# A nanobody against a Thermogemmatispora helix-turn-helix protein

Our target is a helix-turn-helix domain-containing protein from Thermogemmatispora, possibly just one domain of it: MHKTTIWERVLMEEEYFSAEDIARMLHVNIKRVYQWIKESRLKAANIGTKRRPNYRITRKALQDFLNQGDAR

Our starting binder is this nanobody: QVQLQESGGGLVQAGGSLRLSCAASGRTFDIIAMGWFRQAPGTEREFVAAIKWLSGRTYYADSVKGRFTISIDKAKNTVYLQMNSLKPEDTAVYYCAASLTLENADIPEYWGQGTQVTVSS

We number sequentially along each chain, without an antibody numbering scheme. Every structure and every change in binding here is a computer prediction, not an observation.

At the start, the binder's framework, CDR2 and CDR3 gather around a target helix bearing W7, V10 and L11. CDR2 also meets the target's acidic E13 and E15, while CDR1 hydrogen-bonds to its Q63 and N67. Each step mutates the best binder so far, the parent sequence.

## 1. S99N, A105P and I107E

We begin in CDR3, where S99 hydrogen-bonds to target W7, A105 rests on target E8, and I107 grazes W7. The ranking hardly moves, so we keep the parent sequence. N99 preserves serine's contacts, and P105 additionally reaches target M12, without net benefit.

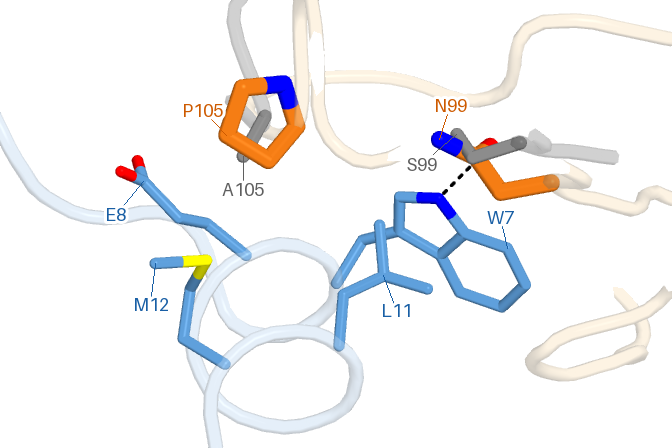
A105P and S99N near target W7, E8, L11 and M12, with old side chains gray, new ones orange and target residues blue. Each close-up shows one of several predicted models, with close polar atoms joined by dashes; the text follows the consensus of the predictions, so the two can differ.

## 2. K52N and S99N

S99N returns alongside K52N in CDR2. The lysine makes a salt bridge with target E15 and hydrogen-bonds to the backbone of V10 and E13. This variant ranks far lower, with no reliable pose. Losing that long, charged anchor is the likely cause.

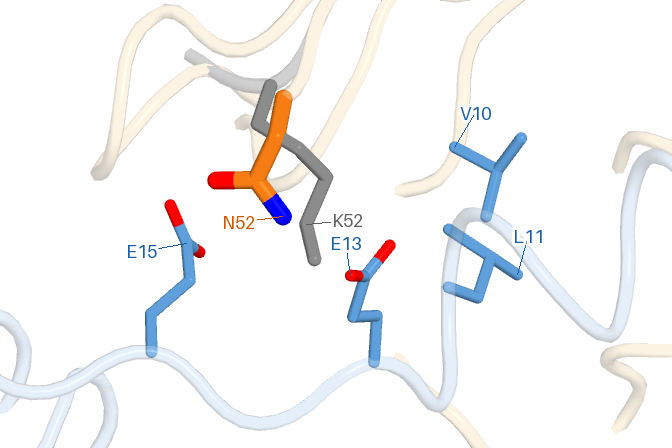
K52N laid onto the earlier pose, beside target V10, E13 and E15.

## 3. L102I and E103R

In CDR3, L102 lies against target L11 and M12, while E103 has no stable partner. The modelled interface deteriorates. I102 moves to target L62 and R103 only brushes L26, perhaps a poor exchange for leucine's hydrophobic contacts.

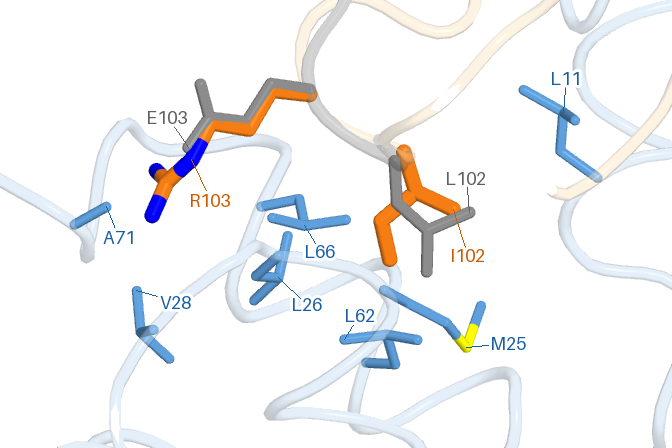
L102I and E103R near target L11, L26 and L62, with the old binder laid onto the new pose.

## 4. I32L, T101Y and D106N

CDR1's I32 sits against target L11 and R59. In CDR3, T101 skims L11, and D106 has a backbone hydrogen bond to target T5. The result ranks lower. Its placement is too uncertain to show which mutation is responsible.

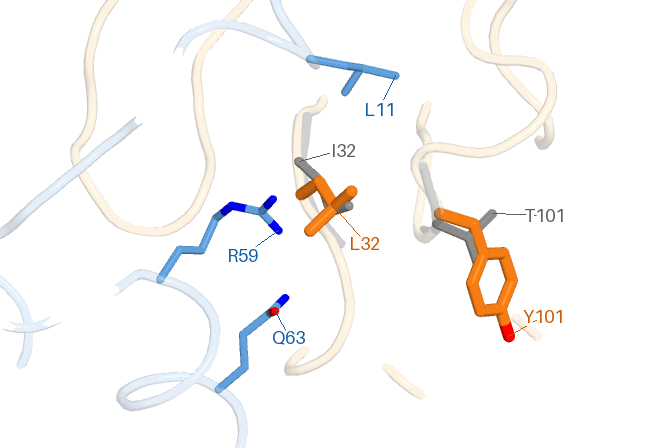
I32L and T101Y near target L11, R59 and Q63.

## 5. L54F and D106I

Next we pair another change at 106 with one at CDR2's L54, which nestles against target L62 and Q63. The modelled interface deteriorates. I106 keeps the T5 bond, but F54 moves to target F17 and M25, and CDR1 loses hydrogen bonds to Q63 and N67. The larger ring may disturb the binder's seating.

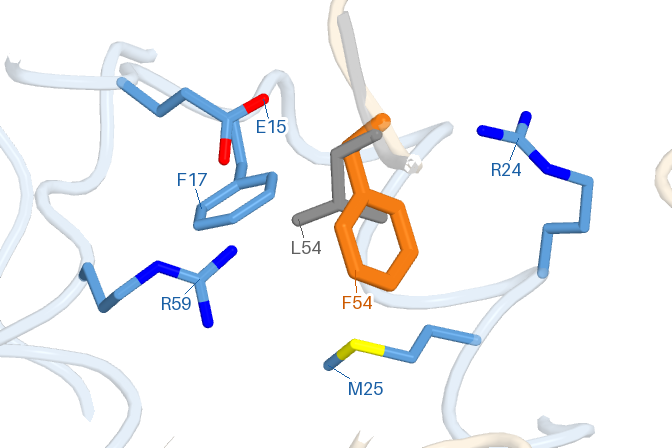
L54F near target F17 and M25, with the old binder laid onto the new pose.

## 6. K52N

Here K52N comes alone, replacing the lysine paired with target E15. It ranks far lower and has no dependable pose. This mutation suffices for the damage seen in step 2, presumably because this arrangement relies on lysine's reach and charge.

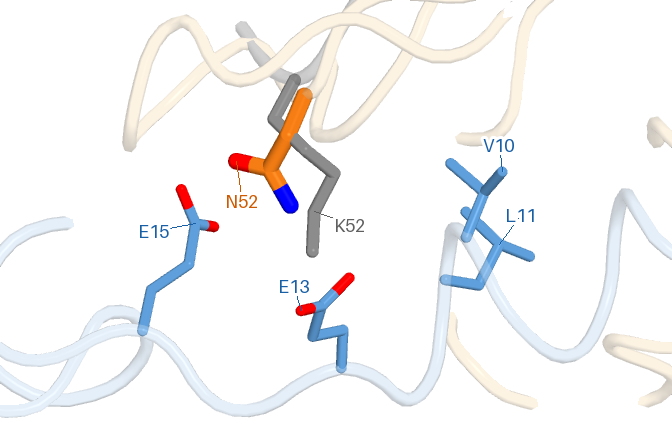
K52N laid onto the earlier pose, near target V10, L11, E13 and E15.

## 7. D30N, A105S and I107E

D30 hydrogen-bonds to target Q63 and N67, A105 has a backbone bond to E8, and I107 is peripheral. The ranking is essentially unchanged, and the parent sequence stays. Those bonds all survive, suggesting they need neither aspartate's charge nor alanine's side chain.

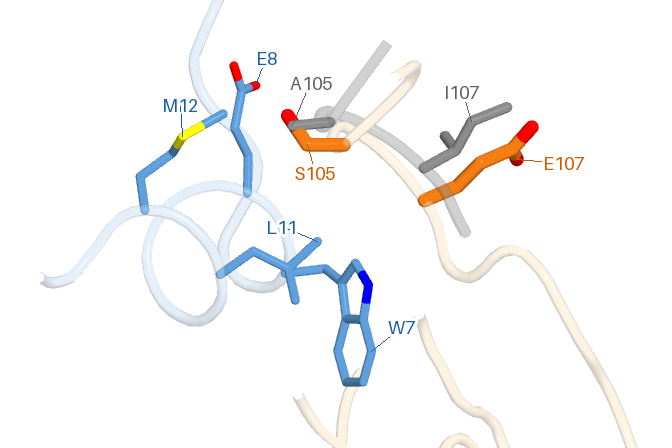
A105S and I107E near target W7, E8 and L11.

## 8. L54V and Y59F

We shorten L54, the contact with target L62 and Q63, and remove Y59's hydroxyl, which bonds to target E13. This pair ranks lower. V54 moves to target E15 and F17, F59 retains only V10, and CDR1 again loses hydrogen bonds. Either mutation could be responsible.

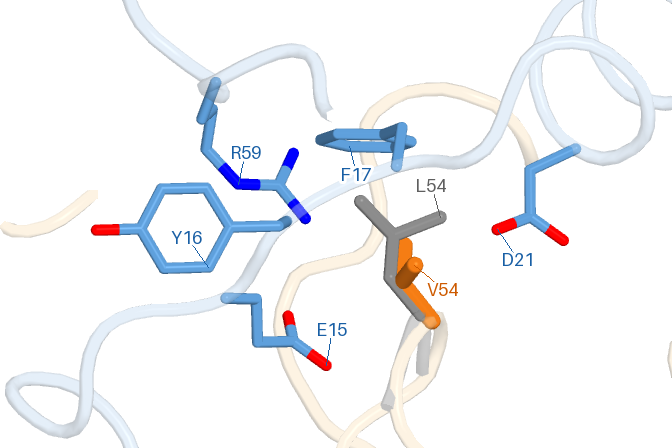
L54V near target E15 and F17, with the old binder laid onto the new pose.

## 9. L54G

Now we remove the side chain facing target L62 and Q63 altogether. The modelled interface deteriorates. Glycine makes only glancing contacts, and CDR1 loses bonds to Q63 and N67. With larger and smaller replacements alike followed by such losses, leucine seems to hold this particular pose in place.

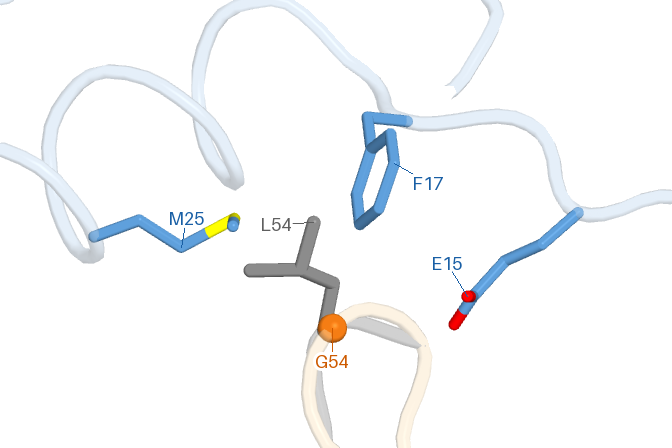
L54G near target E15, F17 and M25, with the old binder laid onto the new pose.

## 10. K52N, L54R and L102I

This step changes K52 at target E15, L54 at L62 and Q63, and L102 at L11 and M12. The combination ranks higher and becomes the parent sequence.

The binder shifts. I102 settles among target M12, M25, L26, L62 and L66, and forms a backbone hydrogen bond with M25. N52 bonds to target V10's backbone, and R54 lies against R24 despite their like charges. CDR1 trades its bonds to Q63 and N67 for packing on H27 and M25. The hydrophobic cluster plausibly repays the lost anchors, but we cannot credit any single mutation.

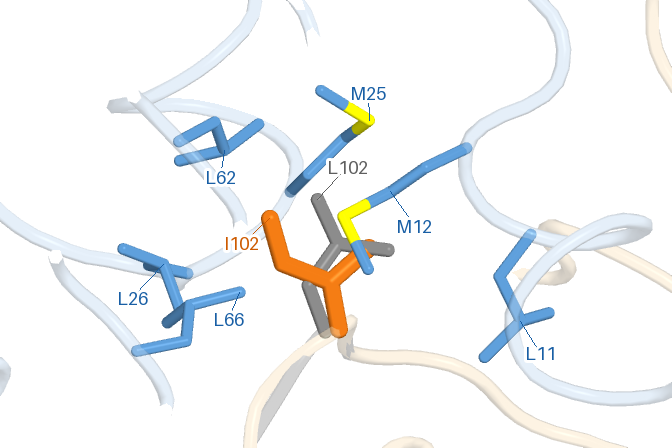
L102I among target M12, M25, L26, L62 and L66, with the old binder laid onto the new pose.

## 11. I102Y and A105S

I102 occupies that cluster, and A105 rests on target E8. With both replaced, the modelled interface deteriorates sharply. S105 gains a bond to target Q63, but Y102 loses L26, L62, L66 and the backbone bond to M25. Tyrosine is probably too bulky and polar here, though serine may contribute.

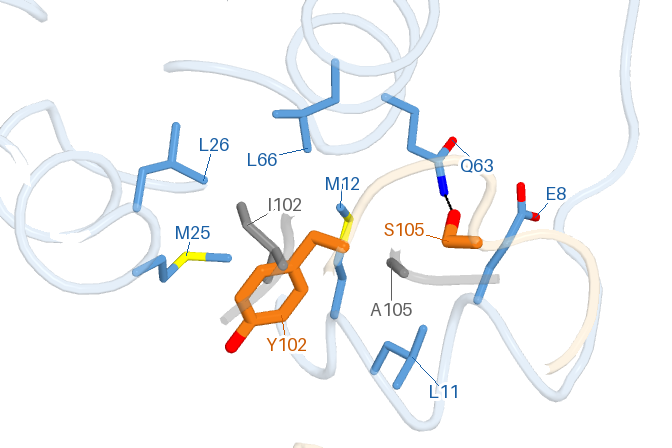
I102Y and A105S near target E8, M25, L26, Q63 and L66.

## 12. I32T

The binder's I32 now lies against target L11 and M25. Threonine ranks far lower, with no trustworthy pose. Both residues are beta-branched, but threonine is smaller and polar, which likely suits these greasy neighbours poorly.

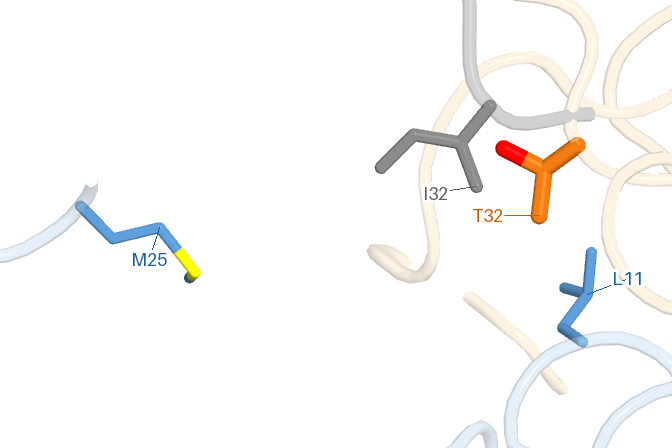
I32T beside target L11 and M25.

## 13. R54E

We reverse the charge of R54, which rests against the target's positive R24. The variant ranks lower, even though E54 makes a salt bridge with R24. Meanwhile, the binder's I32 loses target M25, so the new pairing may come at the expense of packing nearby.

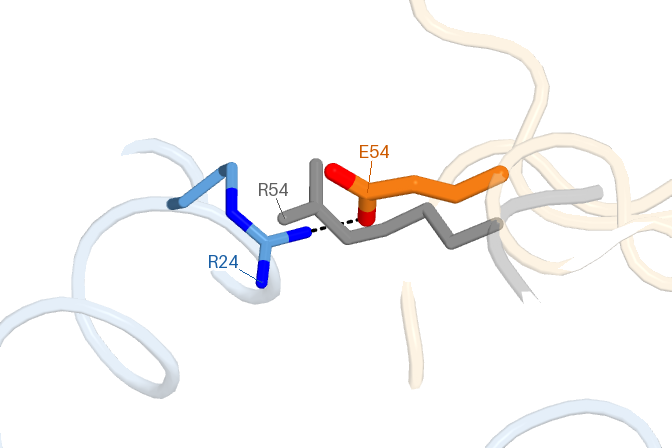
R54E beside target R24.

## 14. N52K

We restore lysine in place of N52, which bonds to target V10's backbone and touches E13. The modelled interface deteriorates greatly. K52 finds a salt bridge with target E14, but the binder's S55 and Y59 lose their bonds to E13, and T101 its bond to M25. The lysine that the original pose needed apparently disrupts this one.

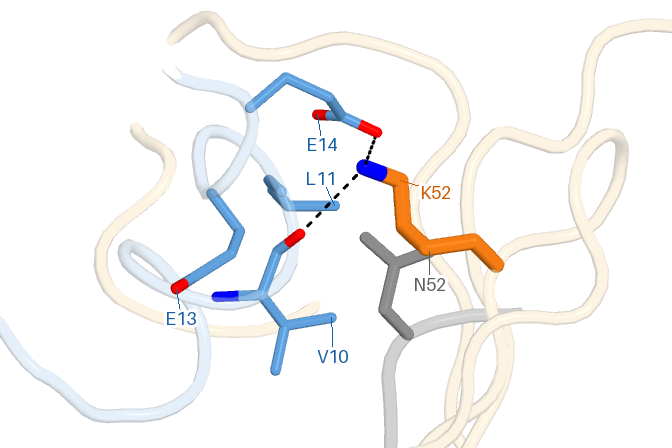
N52K near target V10, E13 and E14.

## 15. R54K and T101S

R54 leans on target R24, and T101 hydrogen-bonds to target M25's backbone. The variant ranks about level, so the parent sequence stands. Serine's hydroxyl keeps the bond, while K54 stays near R24 without packing against it, suggesting that this packing matters little.

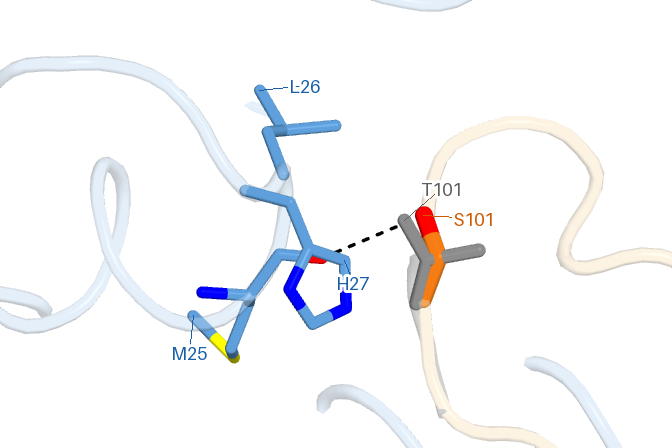
T101S near target M25, L26 and H27.

## 16. A105P

We return to A105, which packs and backbone-bonds with target E8. The modelled interface improves, and we carry proline forward. P105 keeps those contacts and adds target M12, while I102 gains L11. The ring may fill space and stiffen CDR3. In step 1, with other mutations and the earlier pose, it brought no net gain.

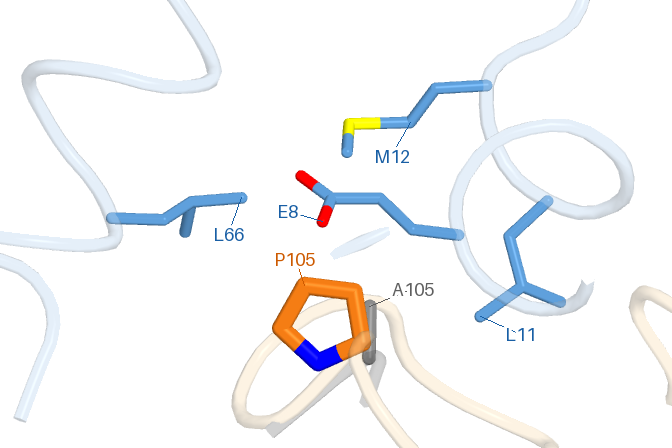
A105P near target E8, L11 and M12.

## 17. D30T, N104D and I107Y

D30 rests on target H27, while N104 and I107 only brush target R72 and W7, respectively. This variant ranks far lower and cannot be placed with confidence. Such modest contacts do not explain so large a drop.

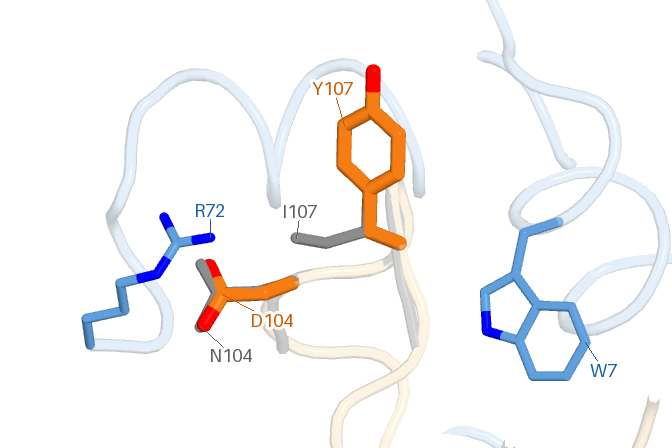
I107Y and N104D laid onto the earlier pose, near target W7 and R72.

## 18. S99N and E103R

S99 bonds to target W7 and touches L11, while E103 skims target L26, L66 and R72. The pair ranks higher, and both mutations are kept. N99 preserves serine's contacts, R103 hydrogen-bonds to target L26's backbone, and T101 trades its M25 bond for packing on H27. The new L26 bond may help, but neither mutation is tested alone.

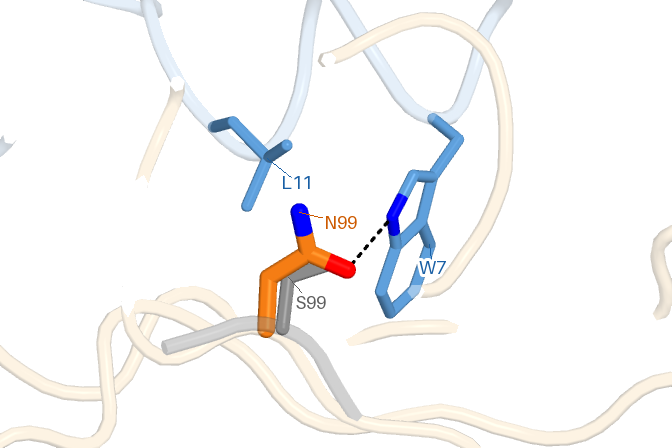
S99N beside target W7 and L11.

## The resulting design

The best design overall carries K52N, L54R, S99N, L102I, E103R and A105P: QVQLQESGGGLVQAGGSLRLSCAASGRTFDIIAMGWFRQAPGTEREFVAAINWRSGRTYYADSVKGRFTISIDKAKNTVYLQMNSLKPEDTAVYYCAANLTIRNPDIPEYWGQGTQVTVSS

It ranks far higher than the start, with a confidently predicted interface.

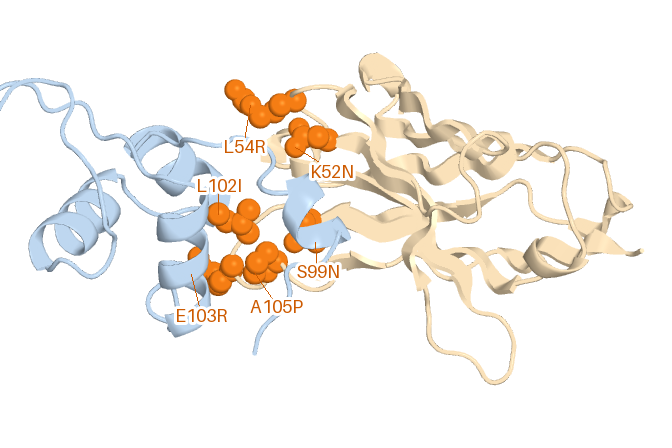
The whole final complex, target pale blue and binder pale orange, with side chains that differ from the start as orange spheres.

## What this target wants

The predictions favor hydrophobic packing edged with hydrogen bonds. On the binder, that means isoleucine at 102 for the target's M12, M25, L26, L62 and L66, isoleucine at 32 for L11 and M25, and proline at 105 for E8 and M12. The binder's F37, A50 and P108 surround target W7, with a small polar residue at 99 bonding to it.

Around the edge, they favor asparagine at 52 for target V10's backbone, hydroxyls at 55 and 59 for E13, and a long, basic side chain at 54. Arginine at 103, reaching L26's backbone, is favored together with N99.

In this pose, they argue against threonine at 32, lysine at 52, glutamate at 54 and probably tyrosine at 102. A new salt bridge need not improve predicted binding, and a residue's worth can reverse when the binder shifts.